# Mutating a nanobody against an SMI1/KNR4 family protein

A tryptophan sits between a glutamate and an aspartate in one loop of the target, an SMI1/KNR4 family protein from Bacillales. The binder facing it is a nanobody (VHH) with three binding loops, CDR1, CDR2 and CDR3.

Target sequence: MWTNFINKGDAILGIHNYEPIFYTDINDFIKDHGEVLKGVIGSTIEEIWTVHKRMDGEFWADCPIILIIGGKRLVFCSIRDEISITWGQIDVMRELDWYGSQESNLEWRKNALSRYHSFIGKTKEDIEVIQRKQEAYDLSGVLLDLELSLNGIGLNTGDSYLSIFNAFDETGFTDIKEKNRIYIKI

Starting nanobody: EVQLVESGGGVVQPGRSLRLSCAASGFTFSKYSMHWVRQAPGKGLEWIGNIKSGGSTDYNPSLKSLVTISRDDSTNTLYLQMNSLRAEDTAIYYCARGGMLLLALILNGGPGYWGKGTLVTVSS

Predicted structure:
Amino acid sequence: MWTNFINKGDAILGIHNYEPIFYTDINDFIKDHGEVLKGVIGSTIEEIWTVHKRMDGEFWADCPIILIIGGKRLVFCSIRDEISITWGQIDVMRELDWYGSQESNLEWRKNALSRYHSFIGKTKEDIEVIQRKQEAYDLSGVLLDLELSLNGIGLNTGDSYLSIFNAFDETGFTDIKEKNRIYIKI
Amino acid sequence: EVQLVESGGGVVQPGRSLRLSCAASGFTFSKYSMHWVRQAPGKGLEWIGNIKSGGSTDYNPSLKSLVTISRDDSTNTLYLQMNSLRAEDTAIYYCARGGMLLLALILNGGPGYWGKGTLVTVSS
């Protein structure tokens, strides 16, 4: 259970009705979530919800984010080298009680990341699971070691791409595919 | 290997100021959010505040007027400035790497990246 200073009662970071399960193993992740993820193919992204500071609108990347896809609520969160997906959790209309204090200045905002507005309403053609690739080479350029870690999910439309991933213990978004990642269609 | 080494602790008189340092190695320091946490004798872990990779900070409201967190990415060093120290600030002070959810797991006994701590004793 979370500490009194960050977690009061049943809330994680002041976020009620949220019980994340974090994964490092891609096979366990796909086993638990693969069928539901496949089930959103043919659906649209309806809304993207993110947490922001009220004062200046700064995206607060270490909170969960929410995608509404085909009427389903996908909650994504990043931690360490792990990710979590849960379904149907969090109520964005409830006040965030960050650290159990009225001084919390965080709020949920709908479609607040303007760079990614173009994904709203687009039909999802493919779903991917993303691994981060870490390579180690000797001085001669010979590959010594390769480490793959579960990193995120990717959503393809016919003409664009959106991924949500673990960006150094915070959640990141990108619309491009990167060389240091492996994209596994499910 | 990820290493975090706190320093700058010691015995100080009430009302004085103290600056703690956290030396980081084994990872790209500039890309990670960092935290300060403390544990007073007989008490649980208490979050002090964080600093994001872009330098934005957030603090425990009860400590906000007394502390300042900063970072120097060129030297891979995290700092905690504490002012107007009181006896209740006696604690072991730790730095930790990660976001707020990782910190919350650490504070509940979960795994994480944090140092061995540095003891601050505020005593007359």
């Amino acid at each position: 259970m979370w500490t009194n200073f960050i977690n009061k009662g049943d809330a994680i970071l002041g976020i009620h009705n949220y019980e994340p399960i974090f994964y490092t193993d891609i096979n366990d992740f796909i086993k638990d979530h693969g069928e539901v993820l496949k089930g959103v193919i043919g659906s649209t992204i309806e809304e993207i919800w993110t947490v922001h500071k009220r004062m200046d609108g700064e995206f607060w990347a270490d909170c969960p984010i929410i995608l509404i896809i085909g009427g389903k609520r996908l909650v994504f969160c990043s931690i360490r080298d792990e990710i979590s997906i849960t379904w149907g959790q969090i109520d964005v209309m409830r006040e965030l009680d960050w650290y159990g204090s009225q001084e919390s200045n965080l709020e949920w905002r709908k479609n607040a990341l303007s760079r990614y507005h173009s994904f709203i309403g687009k039909t999802k053609e493919d779903i991917e699971v993303i691994q981060r690739k870490q390579e180690a080479y000797d001085l001669s350029g010979v590959l010594l070691d390769l480490e793959l870690s579960l990193n995120g999910i990717g959503l393809n439309t016919g003409d664009s791409y959106l991924s949500i991933f673990n960006a150094f213990d915070e959640t990141g978004f990108t619309d491009i595919k990167e060389k240091n990642r492996i994209y596994i269609k499910i | 290997e990820v290493q975090l080494v706190e320093s700058g602790g010691g015995v100080v008189q009430p009302g004085r100021s103290l600056r703690l340092s956290c030396a980081a190695s084994g990872f790209t320091f500039s890309k990670y959010s960092m935290h300060w946490v403390r544990q007073a004798p007989g008490k649980g872990l208490e979050w002090i505040g964080n600093i994001k990779s872009g330098g934005s900070t957030d603090y425990n409201p009860s400590l906000k007027s007394l502390v300042t967190i900063s970072r120097d990415d060129s030297t891979n060093t995290l700092y905690l400035q504490m002012n107007s120290l009181r006896a209740e600030d006696t604690a072991i002070y730790y730095c930790a790497r990660g976001g707020m959810l990782l910190l919350a797991l650490i504070l509940n006994g979960g795994p994480g990246y944090w140092g061995k701590g540095t003891l601050v004793t505020v005593s007359s």

All structures and outcomes here are computed predictions, untested by experiment. Residues are numbered sequentially along each chain, not by an antibody scheme. Each step mutates the running best, initially the starting nanobody.

## Lys52→Phe and Asn108→Phe

Q: Lys52 in CDR2 lies against the target's Trp60 and forms salt bridges with its Asp62 and Glu170. Asn108 in CDR3 grazes target Asn7. Does replacing both with phenylalanine tend to improve or spoil predicted binding?

A: It tends to spoil it, and the pair is dropped. No reliable pose emerges, but removing a positive charge from between two acids is a plausible cost.

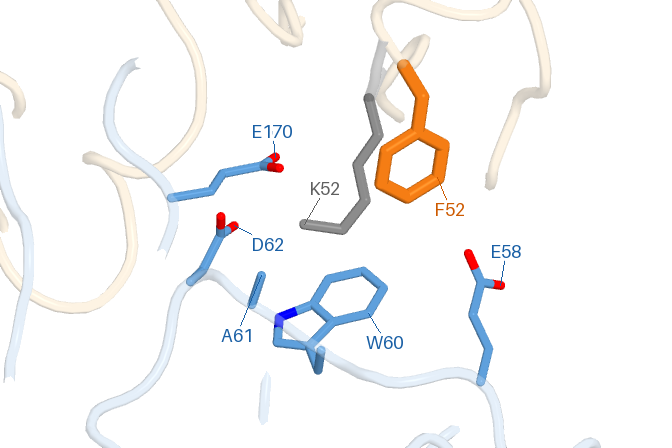
Lys52→Phe, with the old side chain gray, the new one orange, and target residues including Trp60, Asp62 and Glu170 blue. In every panel, a dashed line is a polar contact in that particular model; the text goes by what most predictions agree on, which may be fewer bonds.

## Tyr32→Asn and Pro111→Gly

Q: Tyr32 in CDR1 rests on target Phe168 and Asp169, while the backbone of Pro111 in CDR3 hydrogen-bonds to target Arg80. Is the Tyr32→Asn, Pro111→Gly variant predicted to be worse at binding than the running best?

A: Yes, worse, and its placement is uncertain. Asparagine offers less packing surface and glycine may loosen CDR3, so either could be responsible. Neither is kept.

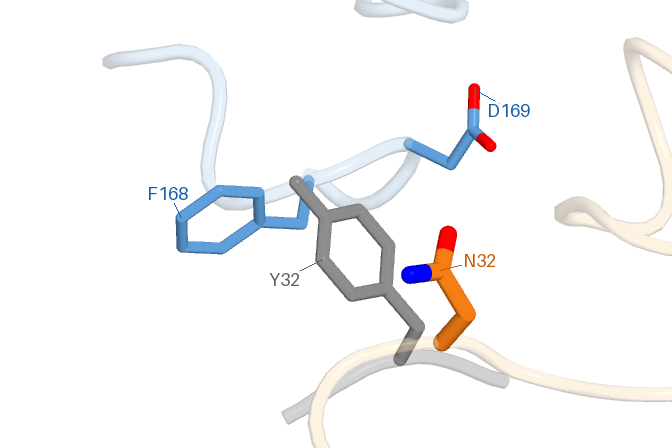
Tyr32→Asn beside target Phe168 and Asp169.

## Lys52→Ile and Gly112→Met

Q: Lys52 bridges target Asp62 and Glu170, and Gly112 in CDR3 just reaches target Arg80. Is the Lys52→Ile, Gly112→Met variant expected to be a poorer binder?

A: Yes, a far poorer one in the prediction, with no dependable pose. Both hydrophobic replacements of Lys52 forfeit its salt bridges, which hints that the charge matters, though each comes with a second mutation. The starting design stays.

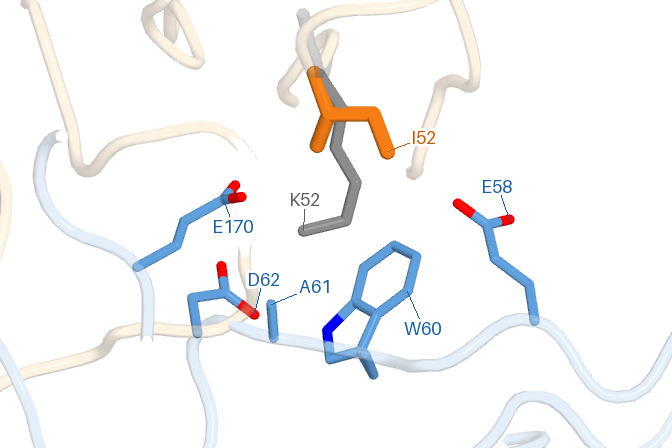
Lys52→Ile laid onto the earlier design's pose, near target Trp60, Asp62 and Glu170.

## Lys31→Arg

Q: Lys31 in CDR1 leans on target Phe168. Is Lys31→Arg a predicted upgrade?

A: No, more of a sidegrade, so lysine stays. Arginine meets the same ring, suggesting that either long, positive side chain serves.

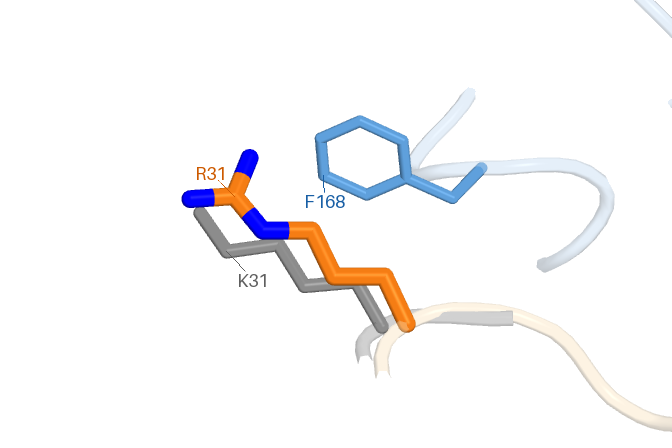
Lys31→Arg next to target Phe168.

## Tyr32→Val and Asn108→Phe

Q: Tyr32 covers target Phe168 and Asp169, and Asn108 brushes target Asn7. After Tyr32→Val and Asn108→Phe, how well is the nanobody expected to bind?

A: Probably less well than before, so the pair is discarded. With no trustworthy pose, the cause stays open: it could be the missing tyrosine ring, the added bulk at 108, or both.

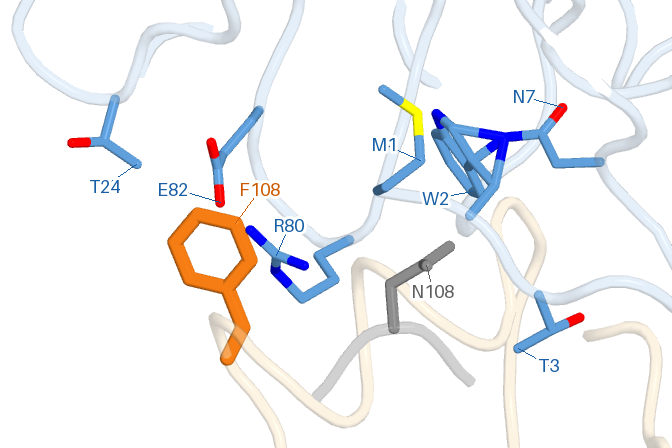
Asn108→Phe overlaid on the earlier design's pose, with target Trp2, Thr3, Asn7 and Arg80.

## Asn50→Tyr and Met100→Phe

Q: Asn50 in CDR2 skims target Trp60 and Asp62. Met100 in CDR3 nestles against target Leu13, Asp62 and Trp98, its backbone hydrogen-bonded to Asp62. Would Asn50→Tyr with Met100→Phe count as affinity-maturing?

A: Yes, predicted affinity matures, and this becomes the running best. Phe100 keeps the backbone bond and lies against target Trp60 and Tyr99, while Tyr50 makes no consistent contact.

The pose shifts. Binder Lys52 trades its salt bridges for one with target Glu58, which loses its hydrogen bond to binder Ser56. Binder Arg97 gains a salt bridge to target Asp81, and binder Leu101 meets target Asp62. Aromatic packing may explain the gain, but the two mutations are not tested separately.

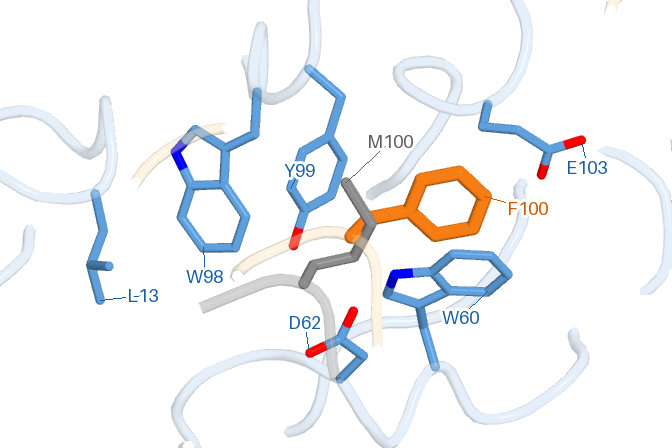
Met100→Phe among target Trp60, Asp62, Trp98 and Tyr99.

## Tyr32→Gln and Leu105→Ile

Q: Tyr32 still sits on target Phe168 and Asp169, and Leu105 in CDR3 contacts target Ile12 and Ile79. Do Tyr32→Gln and Leu105→Ile tend to improve or spoil modelled binding?

A: They spoil it badly and are dropped. The variant cannot be placed with confidence. Every replacement of Tyr32 has accompanied a loss, which suggests that its ring matters, although isoleucine's different branching could also hurt.

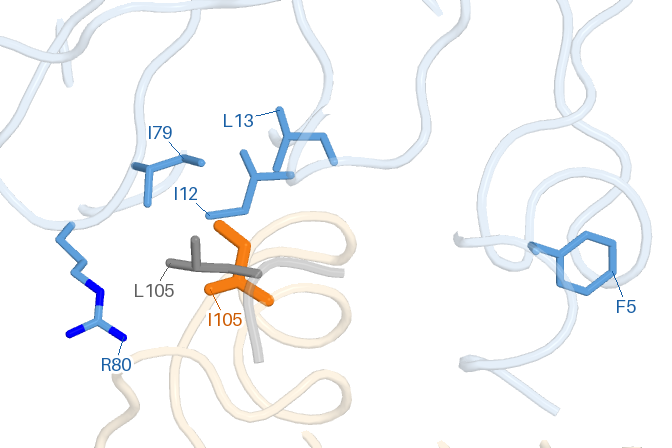
Leu105→Ile near target Ile12, Leu13 and Ile79.

## Lys31→Arg and Leu102→Ser

Q: Lys31 touches target Phe168, while Leu102 in CDR3 now lacks a stable partner. Is the Lys31→Arg, Leu102→Ser variant predicted to bind worse than the running best?

A: No, better, and both mutations carry forward. Arg31 stays on Phe168 and Ser102 meets target Ile79. The pose moves, and binder Asn108 loses a hydrogen bond to the backbone of target Ile12. Since Lys31→Arg alone is neutral in the starting design, shedding an idle leucine for a small polar residue seems the likelier cause.

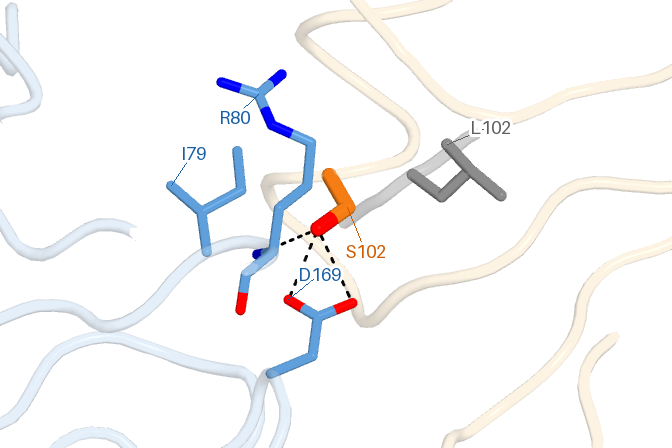
Leu102→Ser with target Ile79, Arg80 and Asp169.

## Leu101→Ala

Q: Leu101 in CDR3 now makes only glancing contact with target Asp62, Cys77 and Ile79. Is the Leu101→Ala variant a poorer binder?

A: No, it is predicted to be a better binder and becomes the running best. Ala101 settles against Ile79 as the pose shifts, and binder Pro111 loses its backbone bond to target Arg80. This mutation acts alone, so the gain is its own. Perhaps the smaller side chain lets the loop seat more comfortably.

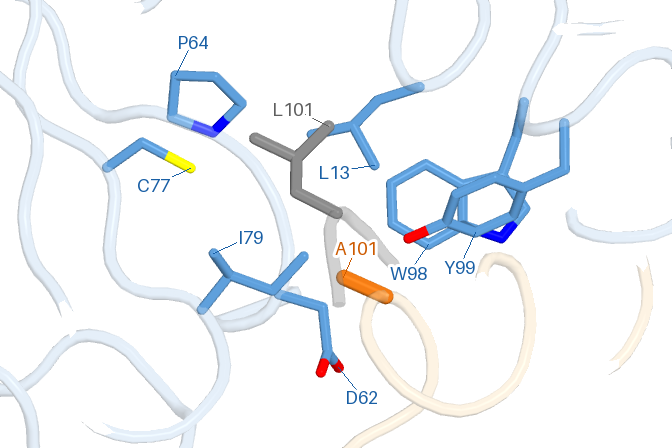
Leu101→Ala amid target Asp62, Cys77 and Ile79.

## Ala101→Trp and Leu107→Phe

Q: Ala101 rests on target Ile79, and Leu107, also in CDR3, grazes target Thr3. Is Ala101→Trp with Leu107→Phe an upgrade?

A: No, a predicted downgrade, and it is not kept. Trp101 reaches target Ile12, Leu13, Ile15, Tyr18, Pro64 and Cys77, with a backbone bond to Asp62. Phe107 only brushes target Ile6 and Lys8.

In the altered pose, binder Phe100 leaves target Trp60 for Trp98, and binder Ala104 loses target Tyr99. Binder Tyr50 picks up Trp60, and Pro111 regains its bond to target Arg80. The added bulk may force a less favorable seating, despite the tryptophan's broad contact.

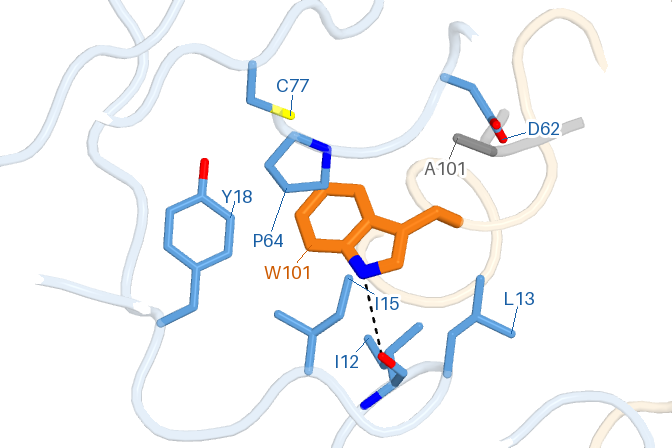
Ala101→Trp with target Ile12, Leu13, Ile15, Tyr18, Pro64 and Cys77.

## Ser33→His and Gly99→Tyr

Q: Ser33 in CDR1 lightly touches target Glu170, and the backbone of Gly99 in CDR3 hydrogen-bonds to target Asp169. After Ser33→His and Gly99→Tyr, how well is the nanobody expected to bind?

A: Probably far less well, and the running best stands. No convincing pose is found. The backbone bond may need glycine's close approach, though crowding by histidine is also possible.

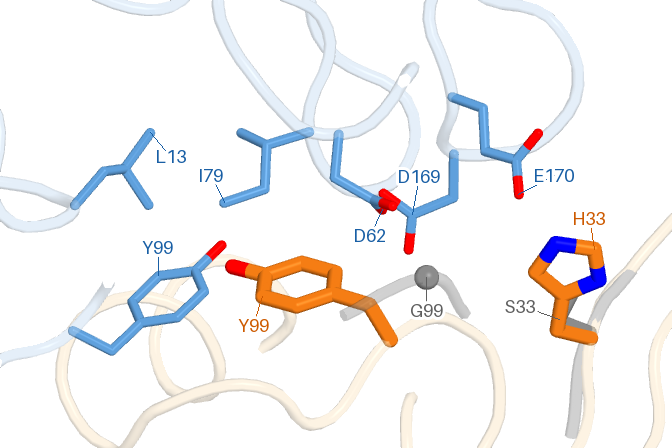
Gly99→Tyr and Ser33→His laid onto the earlier design's pose, near target Asp62, Asp169 and Glu170.

## Ser33→Thr and Phe100→Arg

Q: Ser33 skims target Glu170, while Phe100 lies on target Trp60 and bonds through its backbone to Asp62. Would Ser33→Thr with Phe100→Arg be affinity-maturing?

A: No, computed affinity stays flat, and neither is adopted. Thr33 has no lasting contact. Arg100 preserves both of phenylalanine's interactions and adds salt bridges to target Glu58 and Asp62, while binder Ala101 gains target Trp98. The cost of stripping water from these charges may offset their attraction.

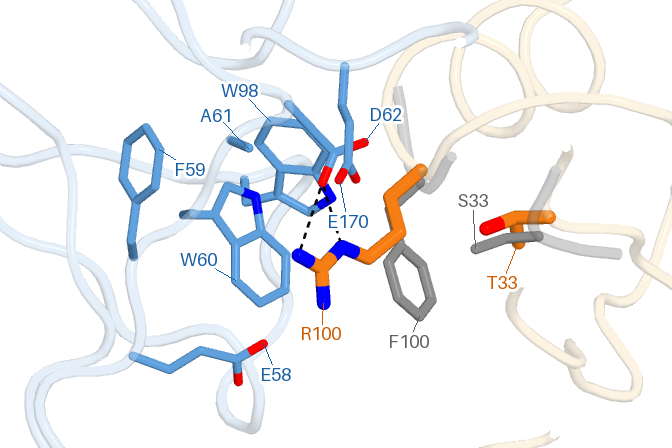
Phe100→Arg and Ser33→Thr with target Glu58, Trp60, Asp62 and Glu170.

## Ser102→Glu

Q: In the running best, Ser102 hydrogen-bonds to target Asp169 and the backbone of target Arg80. Does Ser102→Glu tend to improve or spoil predicted binding?

A: It spoils it severely, so serine stays. Glu102 retains the Arg80 bond and presses against target Ile79, Arg80 and Asp169, and binder Ala101 gains target Trp98. However, the new negative charge lies close to target Asp62 and Asp169, and repulsion probably outweighs the packing.

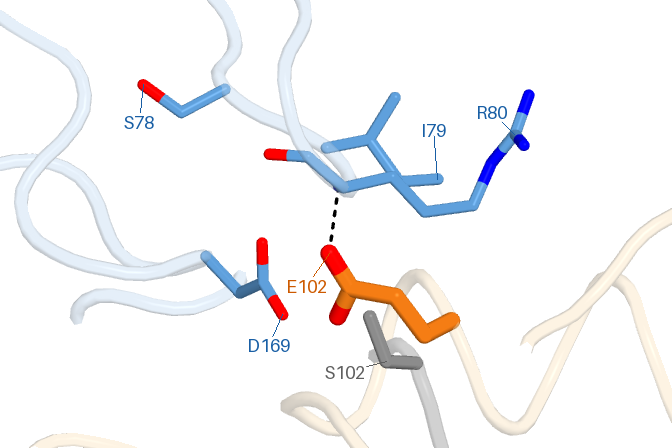
Ser102→Glu beside target Ile79, Arg80 and Asp169.

## Arg31→Lys and Ser102→Ala

Q: Arg31 leans on target Phe168, and Ser102 bonds to target Arg80 and Asp169. Is the Arg31→Lys, Ser102→Ala variant predicted to be worse at binding?

A: Yes, worse, and it is set aside. Lys31 keeps the Phe168 contact, but Ala102 loses both hydrogen bonds and scarcely reaches target Ile79 and Asp169. Given the earlier tie between lysine and arginine, the missing hydroxyl is the likelier cause.

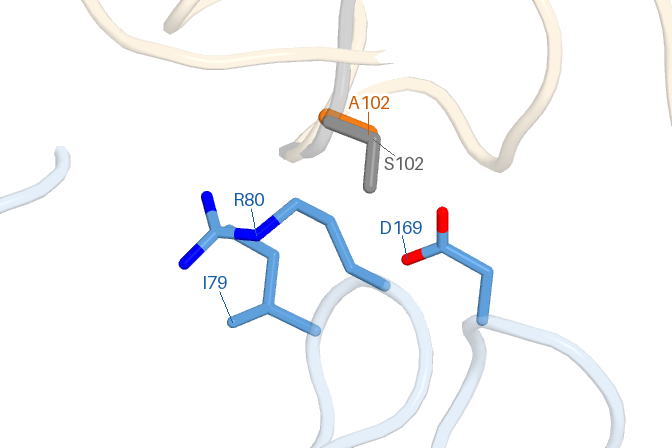
Ser102→Ala near target Ile79, Arg80 and Asp169.

## Phe100→Glu

Q: Phe100 contacts target Trp60 and holds a backbone bond to target Asp62. Is the Phe100→Glu variant a poorer binder than the running best?

A: Yes, it is predicted to be poorer, so phenylalanine remains. Both interactions survive and binder Ala101 gains target Trp98, so the contacts alone do not explain the loss. An acid may be unwelcome near target Glu58 and Asp62, where arginine is tolerated.

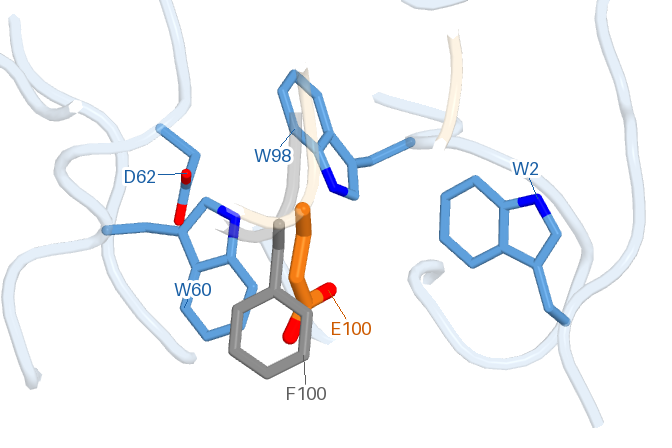
Phe100→Glu with target Trp60, Asp62 and Trp98.

## What this target wants from a binder

The best design overall carries Lys31→Arg, Asn50→Tyr, Met100→Phe, Leu101→Ala and Leu102→Ser. It is predicted to bind far better than the start, with moderate confidence in its modelled interface.

Final nanobody: EVQLVESGGGVVQPGRSLRLSCAASGFTFSRYSMHWVRQAPGKGLEWIGYIKSGGSTDYNPSLKSLVTISRDDSTNTLYLQMNSLRAEDTAIYYCARGGFASLALILNGGPGYWGKGTLVTVSS

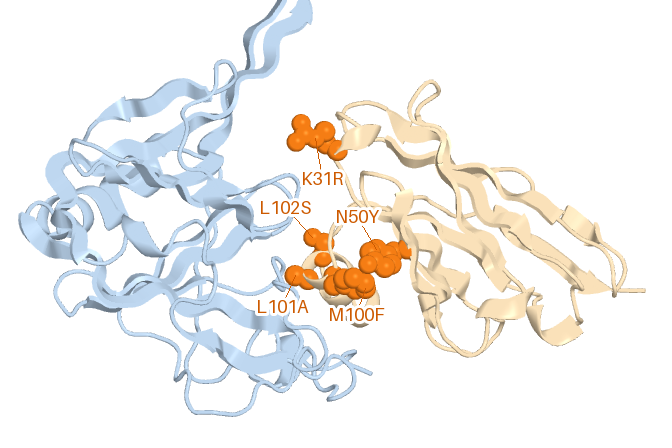
The whole final complex, with the target pale blue, the binder pale orange and side chains that differ from the start as orange spheres.

The predictions favor a CDR3 that meets this acidic site with hydrogen bonds and modest packing. The backbones of binder Gly99 and Phe100 bond to target Asp169 and Asp62, respectively. Position 100 suits a side chain that lies along target Trp60 without adding negative charge, such as phenylalanine or arginine. Position 101 favors a small alanine against target Ile79, and 102 a small, neutral hydrogen-bonding serine.

Around this core, the predictions favor keeping binder Tyr32, which rests on target Phe168 and Asp169 and bonds to Asp81. Binder Lys52 and Arg97 supply positive partners for target Glu58 and Asp81, and either lysine or arginine serves at 31. Binder Ala104, Leu105 and Tyr113 add packing against target Tyr99, Ile79 and Arg80, respectively.

The clearest thing to avoid is negative charge at binder position 100 and especially 102. Paired mutations also argue, less firmly, against bulky residues at 99 or 101, hydrophobic ones at 52, and removing the ring at 32.